# Substitutions in a minibinder against a DUF952 domain-containing protein

The target was a DUF952 domain-containing protein from Alphaproteobacteria.

Target sequence: MLLTALFIYKICTVAEWETFQNSGSFAGNTLDQETGYLHLSLPRQLPRIVEKYFGSQDGIVFLKISLEKVKENLKWEPNSKGDLFPHFYGILERDHVEEVFETLEEVLAQDPMEAFEKD

Starting binder: SEERRRRVEEVRAKIRQVLRELEGVRDPELKARIERILAAIAEELGDPEAGPETLRAYMRIAELLLEIVREAIAAQ

Here is the predicted structure of the unmutated complex.
Amino acid sequence: MLLTALFIYKICTVAEWETFQNSGSFAGNTLDQETGYLHLSLPRQLPRIVEKYFGSQDGIVFLKISLEKVKENLKWEPNSKGDLFPHFYGILERDHVEEVFETLEEVLAQDPMEAFEKD
Amino acid sequence: SEERRRRVEEVRAKIRQVLRELEGVRDPELKARIERILAAIAEELGDPEAGPETLRAYMRIAELLLEIVREAIAAQ
Repeated sequence: MLLTALFIYKICTVAEWETFQNSGSFAGNTLDQETGYLHLSLPRQLPRIVEKYFGSQDGIVFLKISLEKVKENLKWEPNSKGDLFPHFYGILERDHVEEVFETLEEVLAQDPMEAFEKD
Repeated sequence: SEERRRRVEEVRAKIRQVLRELEGVRDPELKARIERILAAIAEELGDPEAGPETLRAYMRIAELLLEIVREAIAAQ
């Protein structure tokens, strides 16, 4: 299966996003720093990530990340179930962020055909 | 839980509705893509760890897919 148009997302707390905006860069949350890479997600992966790690959508935002600007430091690595996740080995910069969404529903509406399609 | 089971069945019902209306789509590539997405969602519904936020998202995807199906039929 060929993926032809793909954006990836970083979930941040509102406070993390505010700090990122003020400093111009983002080196990751506590988990990211523990693992040594930023945990990004495909649209189809976001619902489980919200549920498992955040519990709800309260106090978070979804940063749409430009694949073209981050791809040279991106590695697709499996979780325990074998699902490949985009891991970013670097620091996010403001110009890596294409758009910011406050809800998962808004993110999924951007491209419903890409939101859940698997290879 | 009983509430989770109810939500799962609601998503399944929406998937069935999309599949029924998908029969009217003549574009075979579009039809196959939507079928794969719906099959992936259906498989995920069997995971007891799929909680309220996840189930709400699956319902939203199914609703958006239904809109795509209806638009495709109207355009042919």

All structures and binding changes described here came from computational prediction, not from laboratory measurement.

## Design 1: isoleucine in place of binder Glu53

With this change, predicted binding rose sharply. The glutamate, in helix 3, had rested against target Val50, Glu51 and Ser56 and hydrogen-bonded to Gln57. Isoleucine lay against target Val50, Glu51 and Gly55 and kept the backbone hydrogen bond to Glu51, which also gained hydrogen bonds from binder Gly51 and Thr54. Replacing a negative charge beside an acidic residue with a nonpolar group probably helped. This design became the incumbent.

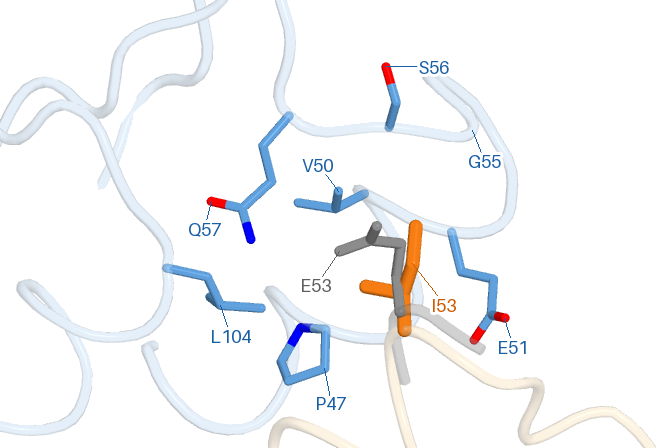
Isoleucine (orange) in place of binder Glu53 (gray), with target Val50, Glu51, Gly55 and Ser56 (blue). Only one of the repeated predictions is pictured each time, with dashes for its possible hydrogen bonds; the description keeps to bonds found in a majority of the models.

## Design 2: lysine in place of binder Ile53

Predicted affinity for this variant fell steeply. Lysine hydrogen-bonded to the backbone of target Gly55 but lost isoleucine's contact with Val50, and formed no salt bridge with Glu51. Nonpolar packing seemed to matter more here than complementary charge. Ile53 was retained.

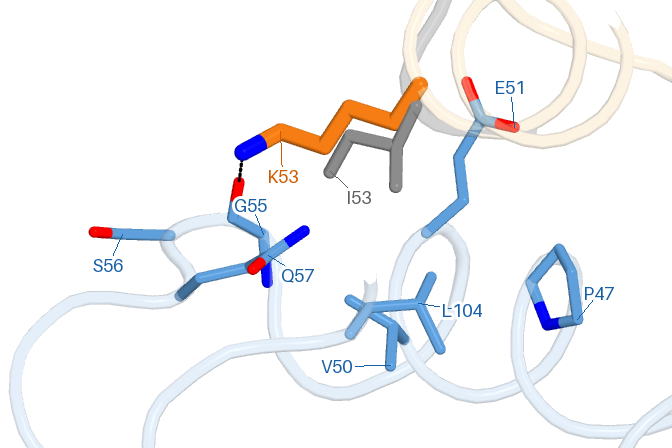
Lysine in place of binder Ile53, with target Val50, Glu51 and Gly55.

## Design 3: leucine in place of binder Ile34, arginine in place of Ile53, histidine in place of Ile61

In silico, these changes lowered affinity. Leu34 preserved the contact with target Met113. Arg53 left target Glu51 and bonded to the backbone of Phe54 and Gln57, while His61 kept target Leu108 and Phe116 and bonded to the Pro112 backbone. Binder Ala57 shifted off target Pro47. The new hydrogen bonds may not have repaid the burial of polar groups, although no change was isolated. None was kept.

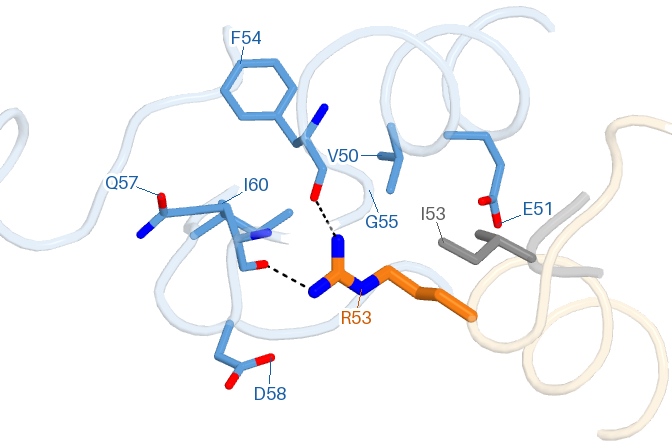
Arginine in place of binder Ile53, with target Val50, Glu51, Phe54 and Gln57.

## Design 4: tyrosine in place of binder Ile34, valine in place of Ala40, lysine in place of Tyr58

When these changes were applied, predicted binding dropped sharply, and the binder could not be placed reliably. In the incumbent, which was retained, Ile34 met target Met113, Tyr58 lay against target Phe116, and Ala40 only grazed that ring. Crowding at position 34 or charge at position 58 could have disturbed this hydrophobic patch.

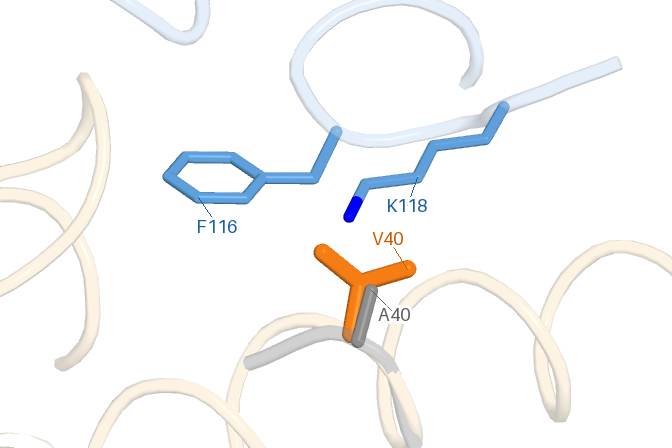
Valine in place of binder Ala40, overlaid on the incumbent's pose, with target Phe116 and Lys118.

## Design 5: valine in place of binder Ile34, leucine in place of Ile37, tyrosine in place of Arg56

Predicted affinity for this variant was much lower. Val34 still met target Met113, Leu37 still met target Met113, Phe116 and Glu117, and Tyr56, like the arginine, scarcely reached target Glu105. Binder Thr54 lost its bond to the target Pro47 backbone, but binder Arg60 gained a salt bridge to target Glu105. The contacts did not explain so large a loss, and the incumbent stood.

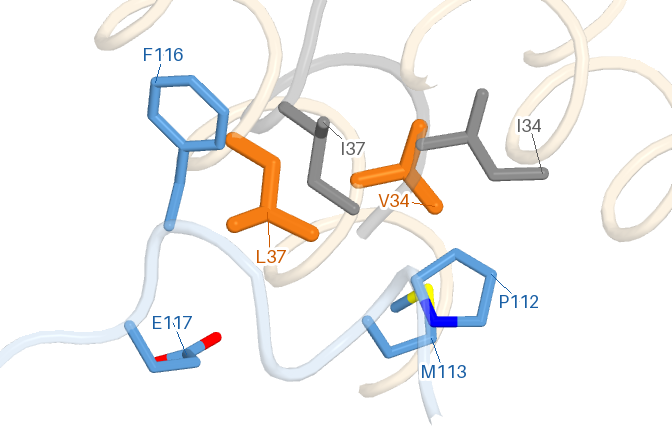
Leucine in place of binder Ile37 and valine in place of Ile34, with target Met113, Phe116 and Glu117.

## Design 6: glutamate in place of binder Ala57

In silico, this change greatly reduced affinity and left no dependable model of the complex. The alanine's methyl group, on helix 3, had sat against target Pro47. A longer, charged side chain was probably hard to accommodate in that nonpolar space, so the incumbent kept its alanine.

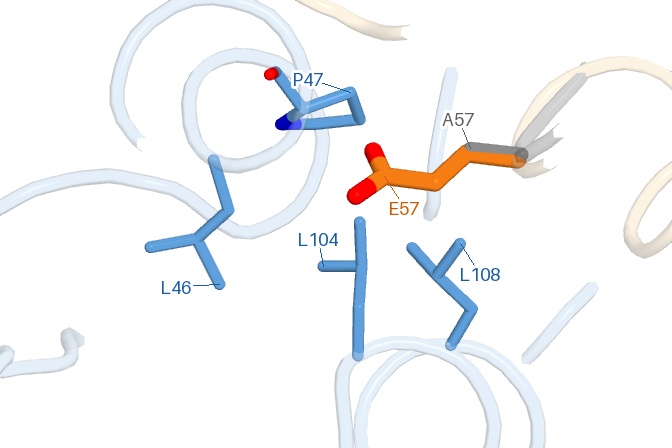
Glutamate in place of binder Ala57, overlaid on the incumbent's pose, with target Pro47, Leu104 and Leu108.

## Design 7: arginine in place of binder Leu30, glutamate in place of Arg56, valine in place of Leu64

With these changes, predicted binding fell steeply and the binder's placement became uncertain. Leu30 had touched target Met113, Arg56 had been at the margin of target Glu105, and Leu64 had covered target Ala109 and Pro112. Charge beside the methionine, repulsion between glutamates and valine's shorter reach were all plausible causes. The set was discarded.

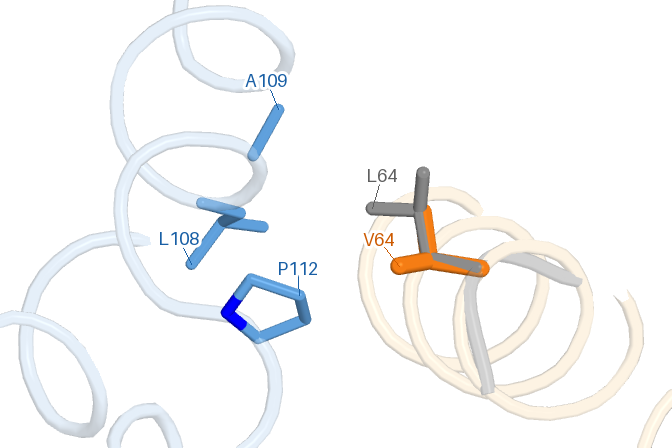
Valine in place of binder Leu64, overlaid on the incumbent's pose, with target Leu108, Ala109 and Pro112.

## Design 8: leucine in place of binder Ile61

Predicted affinity for this variant stayed about the same. Leucine kept target Phe116 and exchanged Leu108 for Pro112 and Ala115, while binder Arg36 and Ile37 lost contact with target Glu117. The hydrophobic patch apparently accepted either isomer. The incumbent kept Ile61.

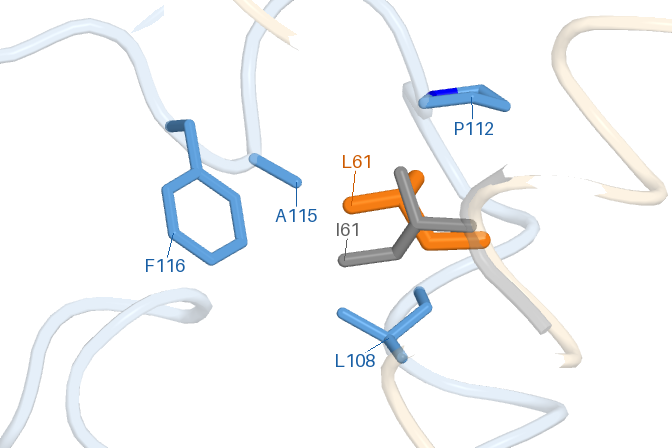
Leucine in place of binder Ile61, with target Leu108, Pro112, Ala115 and Phe116.

## Design 9: glutamate in place of binder Arg33, threonine in place of Ile53, methionine in place of Leu65

In silico, this combination weakened binding severely, and no reliable binding mode emerged. Arg33, in helix 2, had formed salt bridges with target Glu114 and Glu117, which a glutamate would be expected to repel. Threonine offered target Val50 less nonpolar surface, and Leu65 had only brushed target Pro112 and Met113. The effects could not be separated, and the incumbent stood.

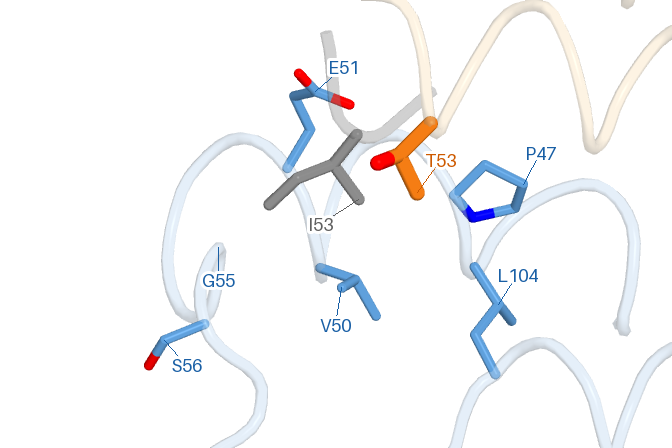
Threonine in place of binder Ile53, with target Val50, Glu51 and Gly55.

## Design 10: valine in place of binder Arg36

When this change was applied, predicted binding dropped sharply, without a trustworthy model of the complex. The arginine had formed a salt bridge with target Glu117. Design 8 had lost that bridge harmlessly, so the overall charge of helix 2, or valine's poor helix propensity, may also have mattered. Arg36 was retained.

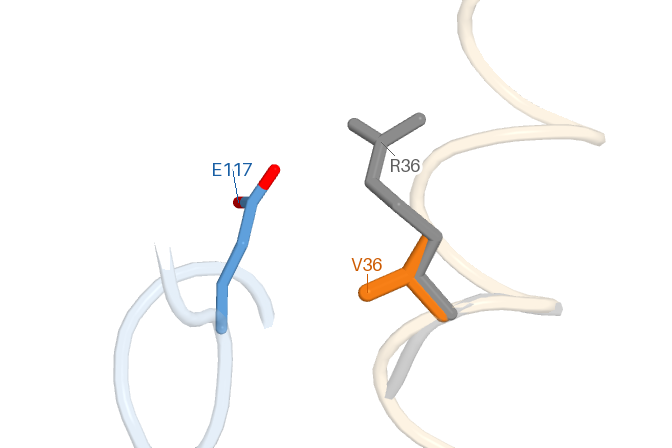
Valine in place of binder Arg36, overlaid on the incumbent's pose, with target Glu117.

## Design 11: phenylalanine in place of binder Ala57

Predicted affinity for this variant was far lower. The ring kept target Pro47 and reached Leu104 and Leu108, but binder Ile53 lost target Val50, binder Leu64 lost target Ala109, and the hydrogen bond from binder Thr54 moved from the target Pro47 backbone to that of Arg48. Together with design 6, this suggested that larger side chains prevented helix 3 from seating properly. Ala57 was retained.

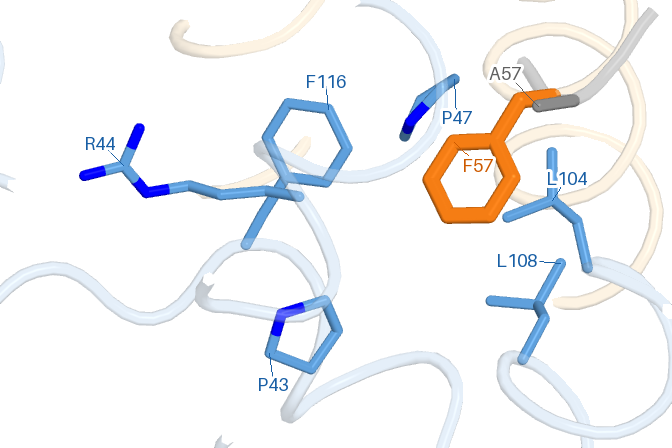
Phenylalanine in place of binder Ala57, with target Pro47, Leu104 and Leu108.

## Design 12: arginine in place of binder Ile34, isoleucine in place of Arg36, leucine in place of Tyr58

In silico, these changes cut affinity drastically and left the binding mode unresolved. They altered the side chains facing target Met113, Glu117 and Phe116, respectively. Losing Arg36 might have been enough, as in design 10, although charge at position 34 or loss of the ring at 58 could have contributed. None was kept.

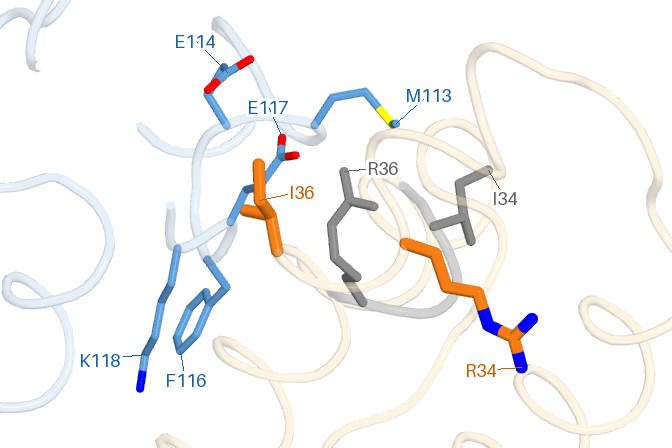
Isoleucine in place of binder Arg36 and arginine in place of Ile34, overlaid on the incumbent's pose, with target Met113 and Glu117.

## Design 13: valine in place of binder Ala40

With this change alone, predicted binding stayed essentially flat. Alanine had grazed target Phe116, whereas valine rested against target Lys118. This helix 2 position appeared peripheral, which pointed to the changes at 34 or 58 as the likelier cause of the loss in design 4. The incumbent was unchanged.

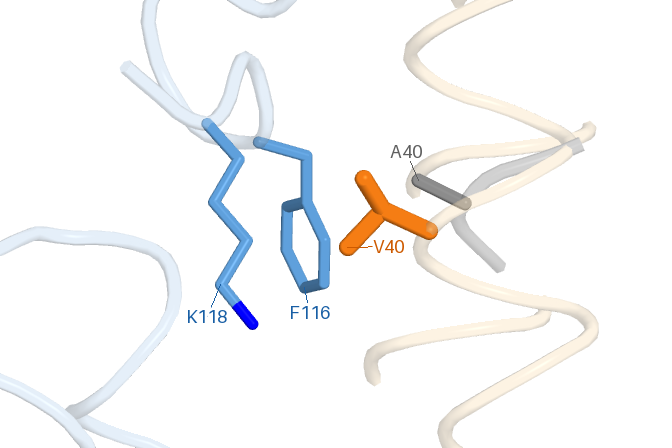
Valine in place of binder Ala40, with target Phe116 and Lys118.

## Design 14: alanine in place of binder Tyr58

Predicted affinity for this variant fell steeply, and the binder no longer adopted a reliable position. Tyrosine had lain against target Phe116, and a methyl group probably could not replace that aromatic surface. The combinations with lysine or leucine here were consistent with this reading. Tyr58 was retained.

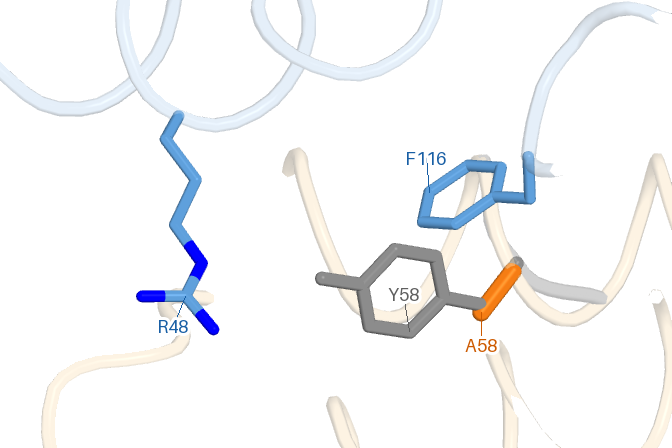
Alanine in place of binder Tyr58, overlaid on the incumbent's pose, with target Arg48 and Phe116.

## Design 15: valine in place of binder Thr54, tyrosine in place of Arg60, isoleucine in place of Leu65

In silico, these helix 3 changes raised affinity. Val54 gave up threonine's hydrogen bonds to target Pro47 and Glu51 and instead nestled against Pro47, Arg48 and Glu51. Tyr60 kept arginine's contact with target Glu105 and added Leu108. Ile65 made no lasting target contact, where leucine had been marginal. Broader nonpolar packing was a plausible explanation, but no single change could be credited. This design became the incumbent.

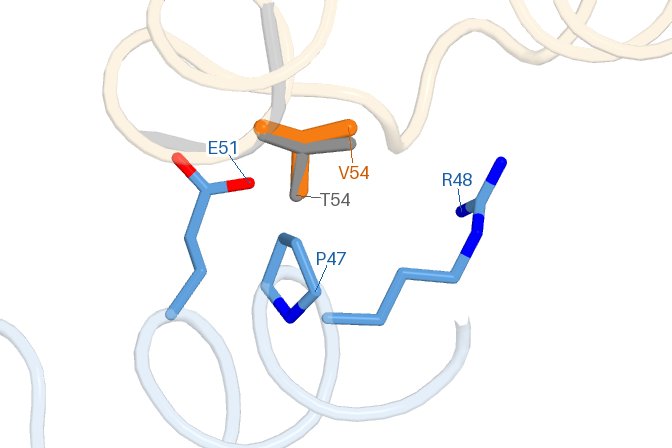
Valine in place of binder Thr54, with target Pro47, Arg48 and Glu51.

## Design 16: arginine in place of binder Ile53

When this change was applied to the new incumbent, predicted binding went down. Arginine kept the backbone bond to target Glu51 and added one to the Gly55 backbone, but lost Val50 and Ser56. As with glutamate and lysine, a long, charged side chain seemed to fit less well than isoleucine, which was retained.

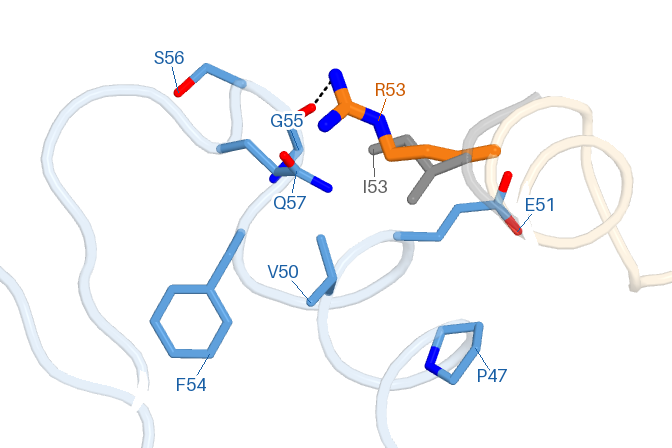
Arginine in place of binder Ile53, with target Val50, Glu51, Gly55 and Ser56.

## Final design and target preferences

Design 15 was the best overall, carrying Ile53, Val54, Tyr60 and Ile65. Its interface was modelled with confidence, and its predicted binding far exceeded that of the starting binder.

Final binder: SEERRRRVEEVRAKIRQVLRELEGVRDPELKARIERILAAIAEELGDPEAGPIVLRAYMYIAELILEIVREAIAAQ

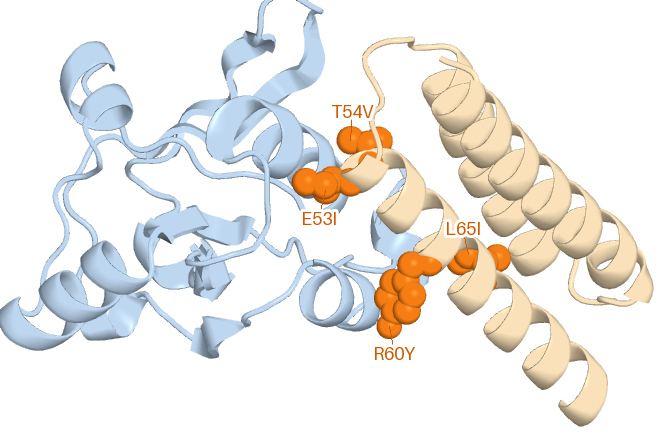
The final complex, with the target in pale blue, the binder in pale orange and the changed side chains as orange spheres.

The predictions favored a largely nonpolar face on binder helix 3: isoleucine at 53 against target Val50 and Glu51, alanine at 57 against Pro47, tyrosine at 58 against Phe116, and isoleucine or leucine at 61. Val54 and Tyr60 were favored as part of a set. Binder Ile34, Ile37, Ile41, Leu64 and Ile68 covered the target's hydrophobic stretch from Ala109 to Phe116, although none was tested alone.

Complementary charges bordered this core. Binder Arg33 and Arg36 faced the acidic patch of target Glu114 and Glu117, while binder Glu44, Asp47 and Glu49, which were never varied, faced the basic patch of target Arg48 and Lys81. Position 40 tolerated alanine or valine. The predictions argued against charge at 53, enlarging Ala57, truncating Tyr58 and replacing Arg36 with a branched nonpolar residue.